The target is a Sel1 repeat family protein from Pseudomonadota.

Target sequence: MTTEENADMTSRLLTAAVAALLSGMACAAPDAAQDADKAAYDKALSAYSCVDYDRAFRLFSEAAKTGYSQSEYMLGVMLSAGQGHEEDDKAAFDWFMRSARQGLADAQYALGDMYQKGEGVAKDDSQALFWFELAFRGGYKLAKDNVEAIMPHLNADQLEQVQKRLADWLAQPGR

Starting minibinder sequence: MEERREILRILKLIKAVLAFLAFQLKERQDELNRAAQQGGGDEFREALREIAEAIEELMDHLYDEISRLQKAERELEEEQ

All structures and binding effects described here are computed predictions, not measurements.

## Candidate 1

If Ile10Phe and Glu27Asn are applied to the binder, predicted binding goes down. Binder Glu27 lies against target Tyr41 and hydrogen-bonds to it, whereas Ile10 has no stable partner. The shorter, neutral asparagine may serve Tyr41 less well, but the candidate cannot be placed reliably enough to tell. The starting design remains the baseline.

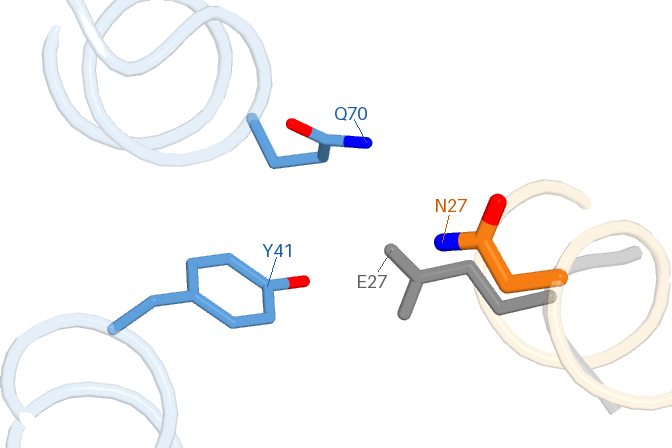
Glu27Asn near target Tyr41 and Gln70, overlaid on the baseline pose, with the old side chain gray, the new one orange and target residues blue. Here and below, any dashes link polar atoms that lie close in one sampled model; the text counts only contacts that most of the models share.

## Candidate 2

Glu3Ala, Leu21Asn, Phe23Tyr and Gln24Arg together are predicted to reduce affinity greatly compared with the baseline. Binder Phe23 nestles among target Gln70, Tyr73, Met74, Leu104 and Asp106, while binder Gln24 hydrogen-bonds to Tyr41 and rests on Leu45. The other two positions make no lasting contact. No dependable pose emerges, perhaps because this region cannot accommodate an added hydroxyl or a long, charged arginine. The candidate is dropped.

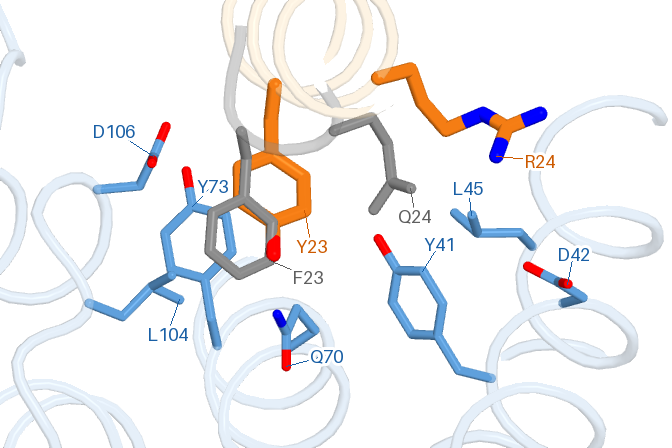
Phe23Tyr and Gln24Arg near target Tyr41, Leu45, Gln70, Tyr73 and Asp106.

## Candidate 3

Carrying Leu13Gln and Lys26Arg, the design is expected to bind more strongly than the baseline. Binder Lys26 has no steady partner, but Arg26 forms a salt bridge with target Asp106 and a hydrogen bond to the backbone of Gly139. Binder Gln13 only grazes target Ala81 and Gln83, where leucine packs against Ala81. The gain plausibly comes from arginine, whose broad guanidinium group can donate hydrogen bonds in several directions. Both substitutions enter the baseline.

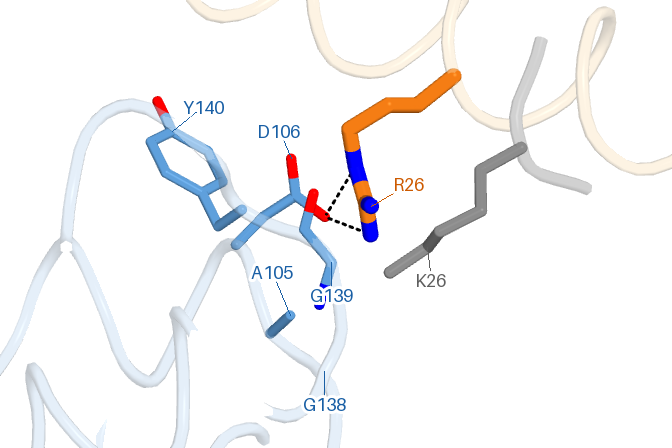
Lys26Arg near target Asp106, Gly139 and Tyr140.

## Candidate 4

In the model, Lys12Arg, Phe20Leu, Phe23Tyr and Glu27Arg render the binder far less sticky toward the target. In the baseline, binder Lys12 forms a salt bridge with target Glu87, and binder Phe20 sits against target Leu45, Tyr48 and Met74. The candidate alters both interface phenylalanines and reverses a charge beside target Tyr41. With no credible pose, the cause is uncertain, although Phe23Tyr again accompanies a large loss. Nothing is kept.

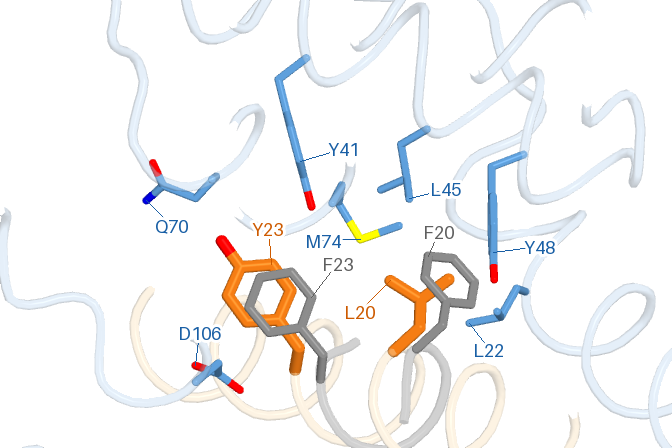
Phe23Tyr and Phe20Leu near target Leu45, Tyr48, Gln70, Met74 and Asp106.

## Candidate 5

Ala19Ile with Ala35Glu appears beneficial to predicted binding. Binder Ala19 just brushes target Tyr73, and the larger isoleucine also reaches Val77. A branched hydrocarbon may cover this nonpolar patch better, though such light contact is a thin explanation. Binder position 35 has no regular partner before or after. Both substitutions are carried forward.

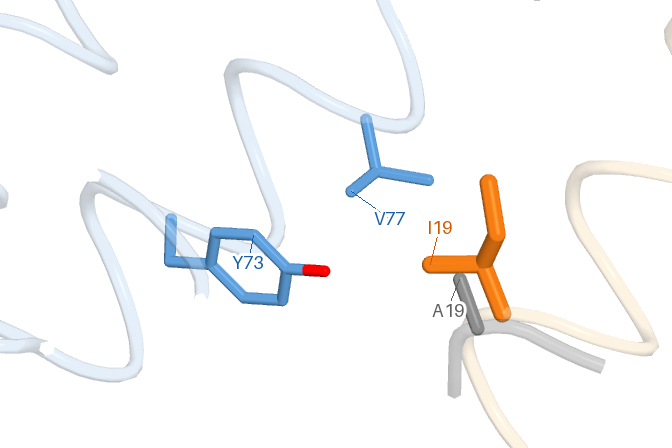
Ala19Ile beside target Tyr73 and Val77.

## Candidate 6

Grafting Phe23Ser and Glu56Gln onto the baseline greatly loosens its modelled grip on the target. Binder Ser23 hydrogen-bonds to target Asp106 but gives up all the packing of the phenyl ring. Binder Gln56 still lies against target Lys141, without glutamate's salt bridge, and binder Gln24 leaves target Leu45. A small polar group is probably poor compensation for an emptied pocket, although the lost charge may also matter. The baseline stands.

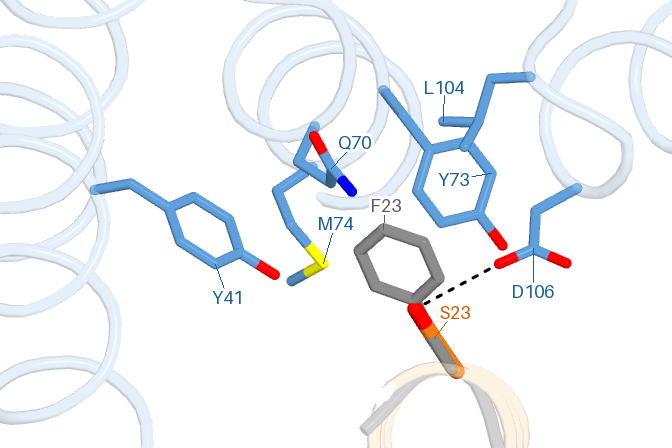
Phe23Ser among target Gln70, Tyr73, Met74, Leu104 and Asp106.

## Candidate 7

If Gln24Ile and Tyr63Glu are introduced, predicted binding falls sharply. Binder Ile24 meets target Leu21, Met25 and Leu45, but cannot reproduce glutamine's hydrogen bond to Tyr41. On the binder's second helix, Glu63 lies against target Leu142 and abandons the tyrosine's contact with Tyr140. Either the missing hydrogen bond or a charge beside a nonpolar side chain could be costly. Neither substitution is retained.

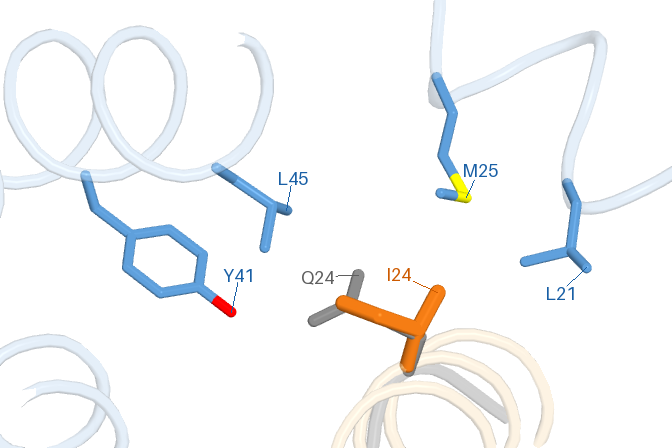
Gln24Ile near target Leu21, Met25, Tyr41 and Leu45.

## Candidate 8

The combination of Gln13Asp, Leu48Ile, Leu58Ala and Tyr63Glu is predicted to reduce affinity relative to the baseline. The binder shifts, and its Asp13 hydrogen-bonds to target Tyr53 and Gln83 while losing glutamine's bond to the Ala81 backbone. Binder Glu63 bonds to target Tyr140 and again meets Leu142. Shortening binder Leu58 removes a faint contact with target Leu14, and position 48 stays unengaged. The new hydrogen bonds bring no net benefit, and the contacts single out no cause. The set is discarded.

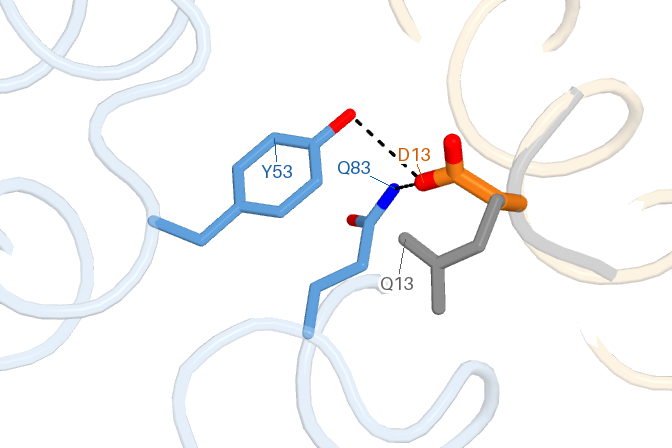
Gln13Asp near target Tyr53 and Gln83, with the old binder overlaid on the new pose.

## Candidate 9

With Ala16Gly, Ala22Arg, Phe44Arg and Tyr63Gln, the design is computed to be a stronger binder than the baseline. Binder Arg22 spans a gap that alanine cannot, hydrogen-bonding to target Tyr140 and lying along Leu142. Binder Gln63 also meets Leu142 and bonds to target Tyr109; its neutral amide may suit this site better than glutamate's charge.

Binder Gly16 keeps alanine's light contacts, and Arg44 finds no partner. Elsewhere, binder Ile19 settles against target Val77, and binder Lys15 no longer sits close to the similarly charged target Lys117. Positions 22 and 63 offer the likeliest explanation, but neither is tested alone. All four substitutions join the baseline.

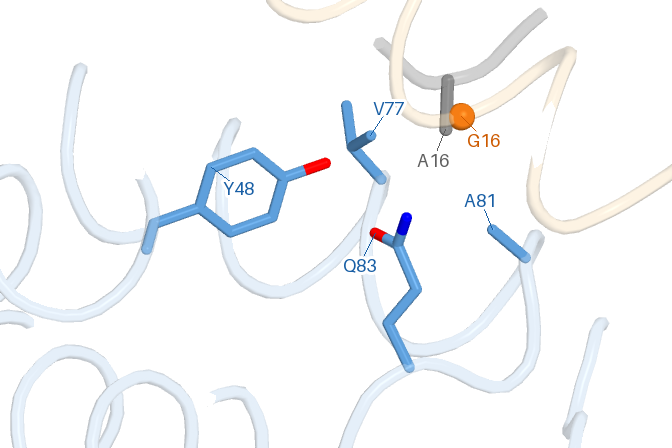
Ala16Gly near target Tyr48, Val77, Ala81 and Gln83.

## Candidate 10

Leu58Ala and Glu73Lys make the modelled binder less sticky toward the target. Binder Leu58 now rests against target Ala17, a contact that alanine loses. Position 73 has no steady partner with either charge, but the pose moves and binder Lys15 returns toward target Lys117. Both candidates containing Leu58Ala shift and fare worse, suggesting that the leucine helps seat the second helix. The baseline is unchanged.

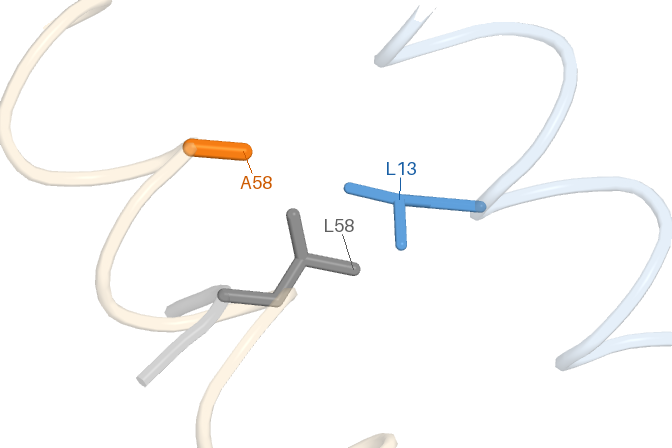
Leu58Ala near target Leu13, with the old binder overlaid on the new pose.

## Candidate 11

Glu56Trp with Arg74Tyr appears inconsequential for predicted binding. In this baseline, binder Glu56 touches target Lys141 without a salt bridge, and tryptophan preserves that packing. Binder Tyr74 removes a positive charge near target Lys117 but makes no contact of its own. Any relief of repulsion yields no evident gain, and the pair is not adopted.

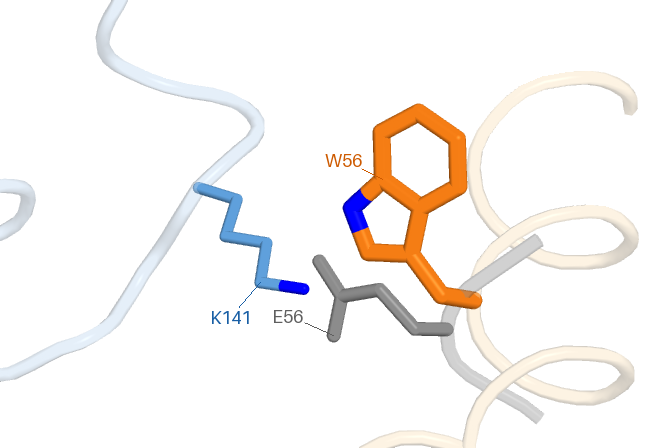
Glu56Trp beside target Lys141.

## Candidate 12

Leu21Phe and Ala54Val are predicted to leave affinity near that of the baseline. The binder's Leu21 lies against the target's own Leu21, and binder Ala54 skims target Leu13 and Ala16. Neither larger replacement maintains these contacts, which suggests that they contribute little. The baseline is kept.

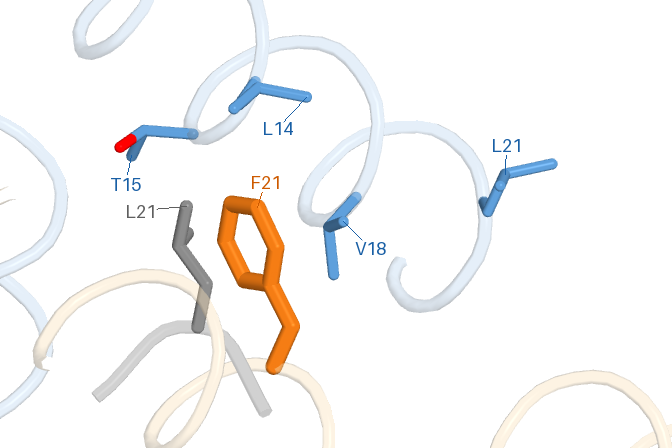
Binder Leu21Phe near target Leu14, Thr15, Val18 and Leu21.

## Candidate 13

Carrying Arg26Asn and Ala54Ile, the design is expected to bind more weakly than the baseline. Binder Asn26 hydrogen-bonds to target Asp106 but lacks arginine's salt bridge and its packing against Tyr140. The binder moves, and its Glu27 loses the hydrogen bond to target Tyr41. Binder Ile54 has no stable contact, like the tolerated valine, so losing arginine is the more likely cause. Both substitutions are set aside.

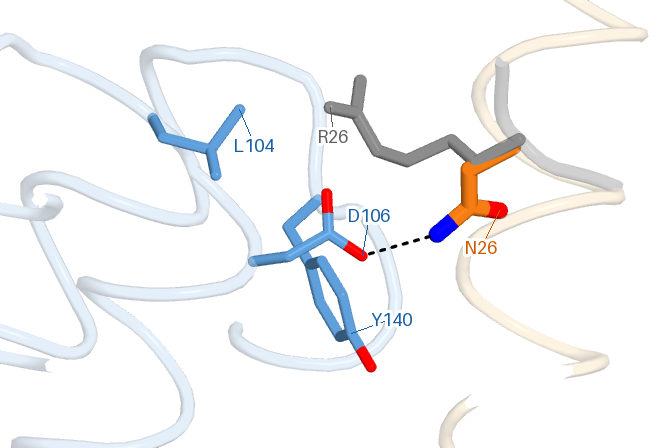
Arg26Asn near target Leu104, Asp106 and Tyr140.

## Candidate 14

Arg28Lys and Glu57Asp leave the binder about as sticky as the baseline in the prediction. Binder Arg28 lies across target Ala20 and Gly24, whereas lysine only grazes target Leu21. The shorter binder Asp57 loses marginal contacts with target Met9 and Leu13. Both charges are conserved, and the forfeited packing seems dispensable. Neither change is carried forward.

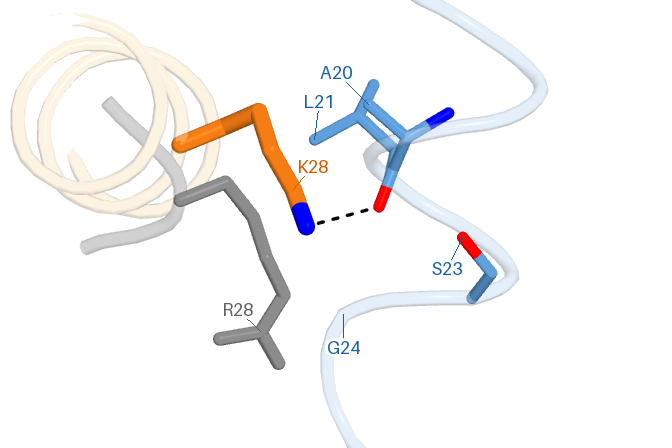
Arg28Lys near target Ala20, Leu21, Ser23 and Gly24.

## Candidate 15

Grafting Phe20Leu and Leu25Val onto the baseline loosens its predicted grip. Binder Leu20 still reaches target Leu45, Tyr48 and Met74, while binder Val25 loses a slight contact with target Ala17. The pose shifts, separating binder Gln63 from target Leu142 and breaking the bond from binder Glu27 to target Tyr41. Leucine may fill the site less completely than a flat aromatic ring, even with the same neighbours. The baseline stays.

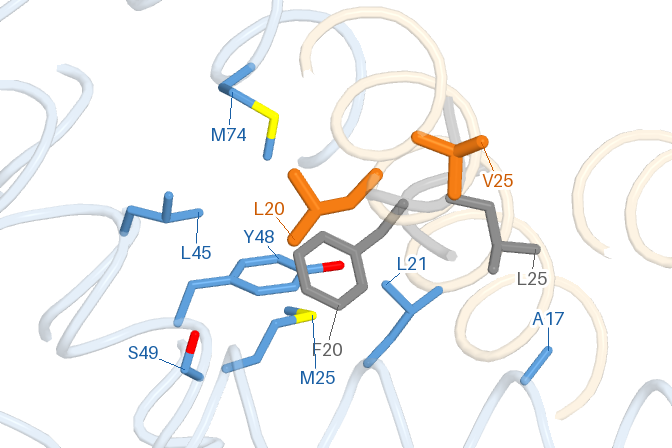
Phe20Leu and Leu25Val near target Ala17, Leu45, Tyr48 and Met74.

## Candidate 16

If Lys12Asp and Phe23Glu are applied, computed binding drops steeply. No reliable pose is found, so the explanation rests on the baseline contacts. Binder Asp12 would face target Glu87 with a like charge in place of a salt bridge. Binder Glu23 would put a carboxylate into a largely nonpolar pocket beside the acidic target Asp106. The candidate is rejected.

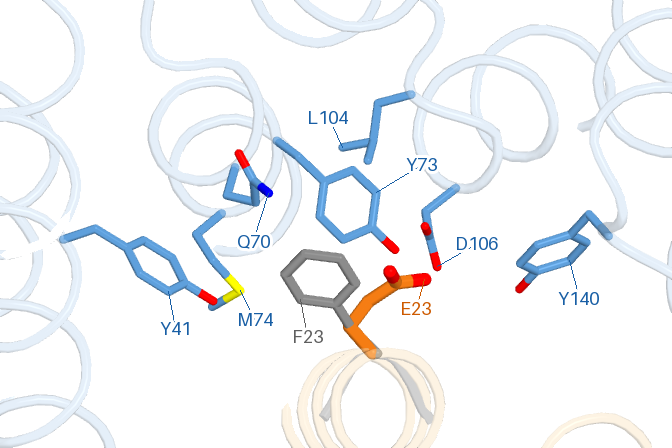
Phe23Glu overlaid on the baseline pose, near target Gln70, Tyr73, Met74, Leu104 and Asp106.

## The resulting design

Candidate 9 is the best overall and is predicted to bind far better than the starting design. It carries Leu13Gln, Ala16Gly, Ala19Ile, Ala22Arg, Lys26Arg, Ala35Glu, Phe44Arg and Tyr63Gln.

Final sequence: MEERREILRILKQIKGVLIFLRFQLRERQDELNREAQQGGGDERREALREIAEAIEELMDHLQDEISRLQKAERELEEEQ

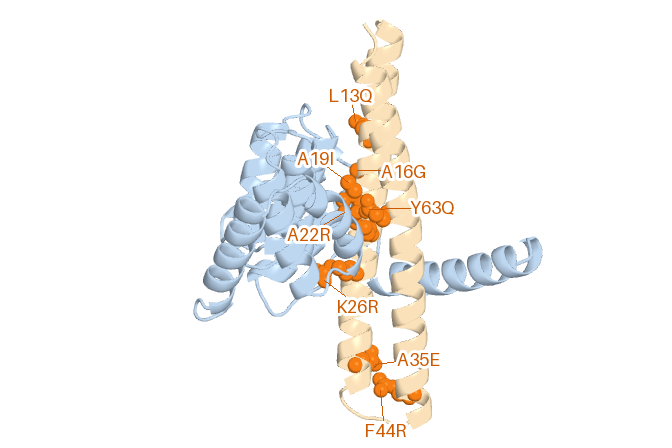
The final complex, with the target pale blue, the binder pale orange and side chains that differ from the start as orange spheres.

Because substitutions always come in groups, individual preferences are inferences. The predictions favor an aromatic core on the binder's first helix, with Phe23 in the pocket around target Tyr73, Met74 and Leu104, and Phe20 against target Leu45 and Tyr48. Aliphatic side chains appear to support it: binder Ile19 on target Val77, and binder Leu58 on target Ala17.

Around this core, they favor long polar side chains with matching partners. Binder Arg26 and Lys12 pair with target Asp106 and Glu87, respectively, and binder Gln24 and Glu27 hydrogen-bond to target Tyr41. Binder Arg22 and Gln63 cover target Leu142 while bonding to its Tyr140 and Tyr109.

Binder positions 21, 28, 54, 56, 57 and 74 tolerate some variation. The predictions disfavor designs that make position 23 more polar, shrink the side chains at 20, 26 or 58, place an acid at 63, or give up the hydrogen bonds to target Tyr41.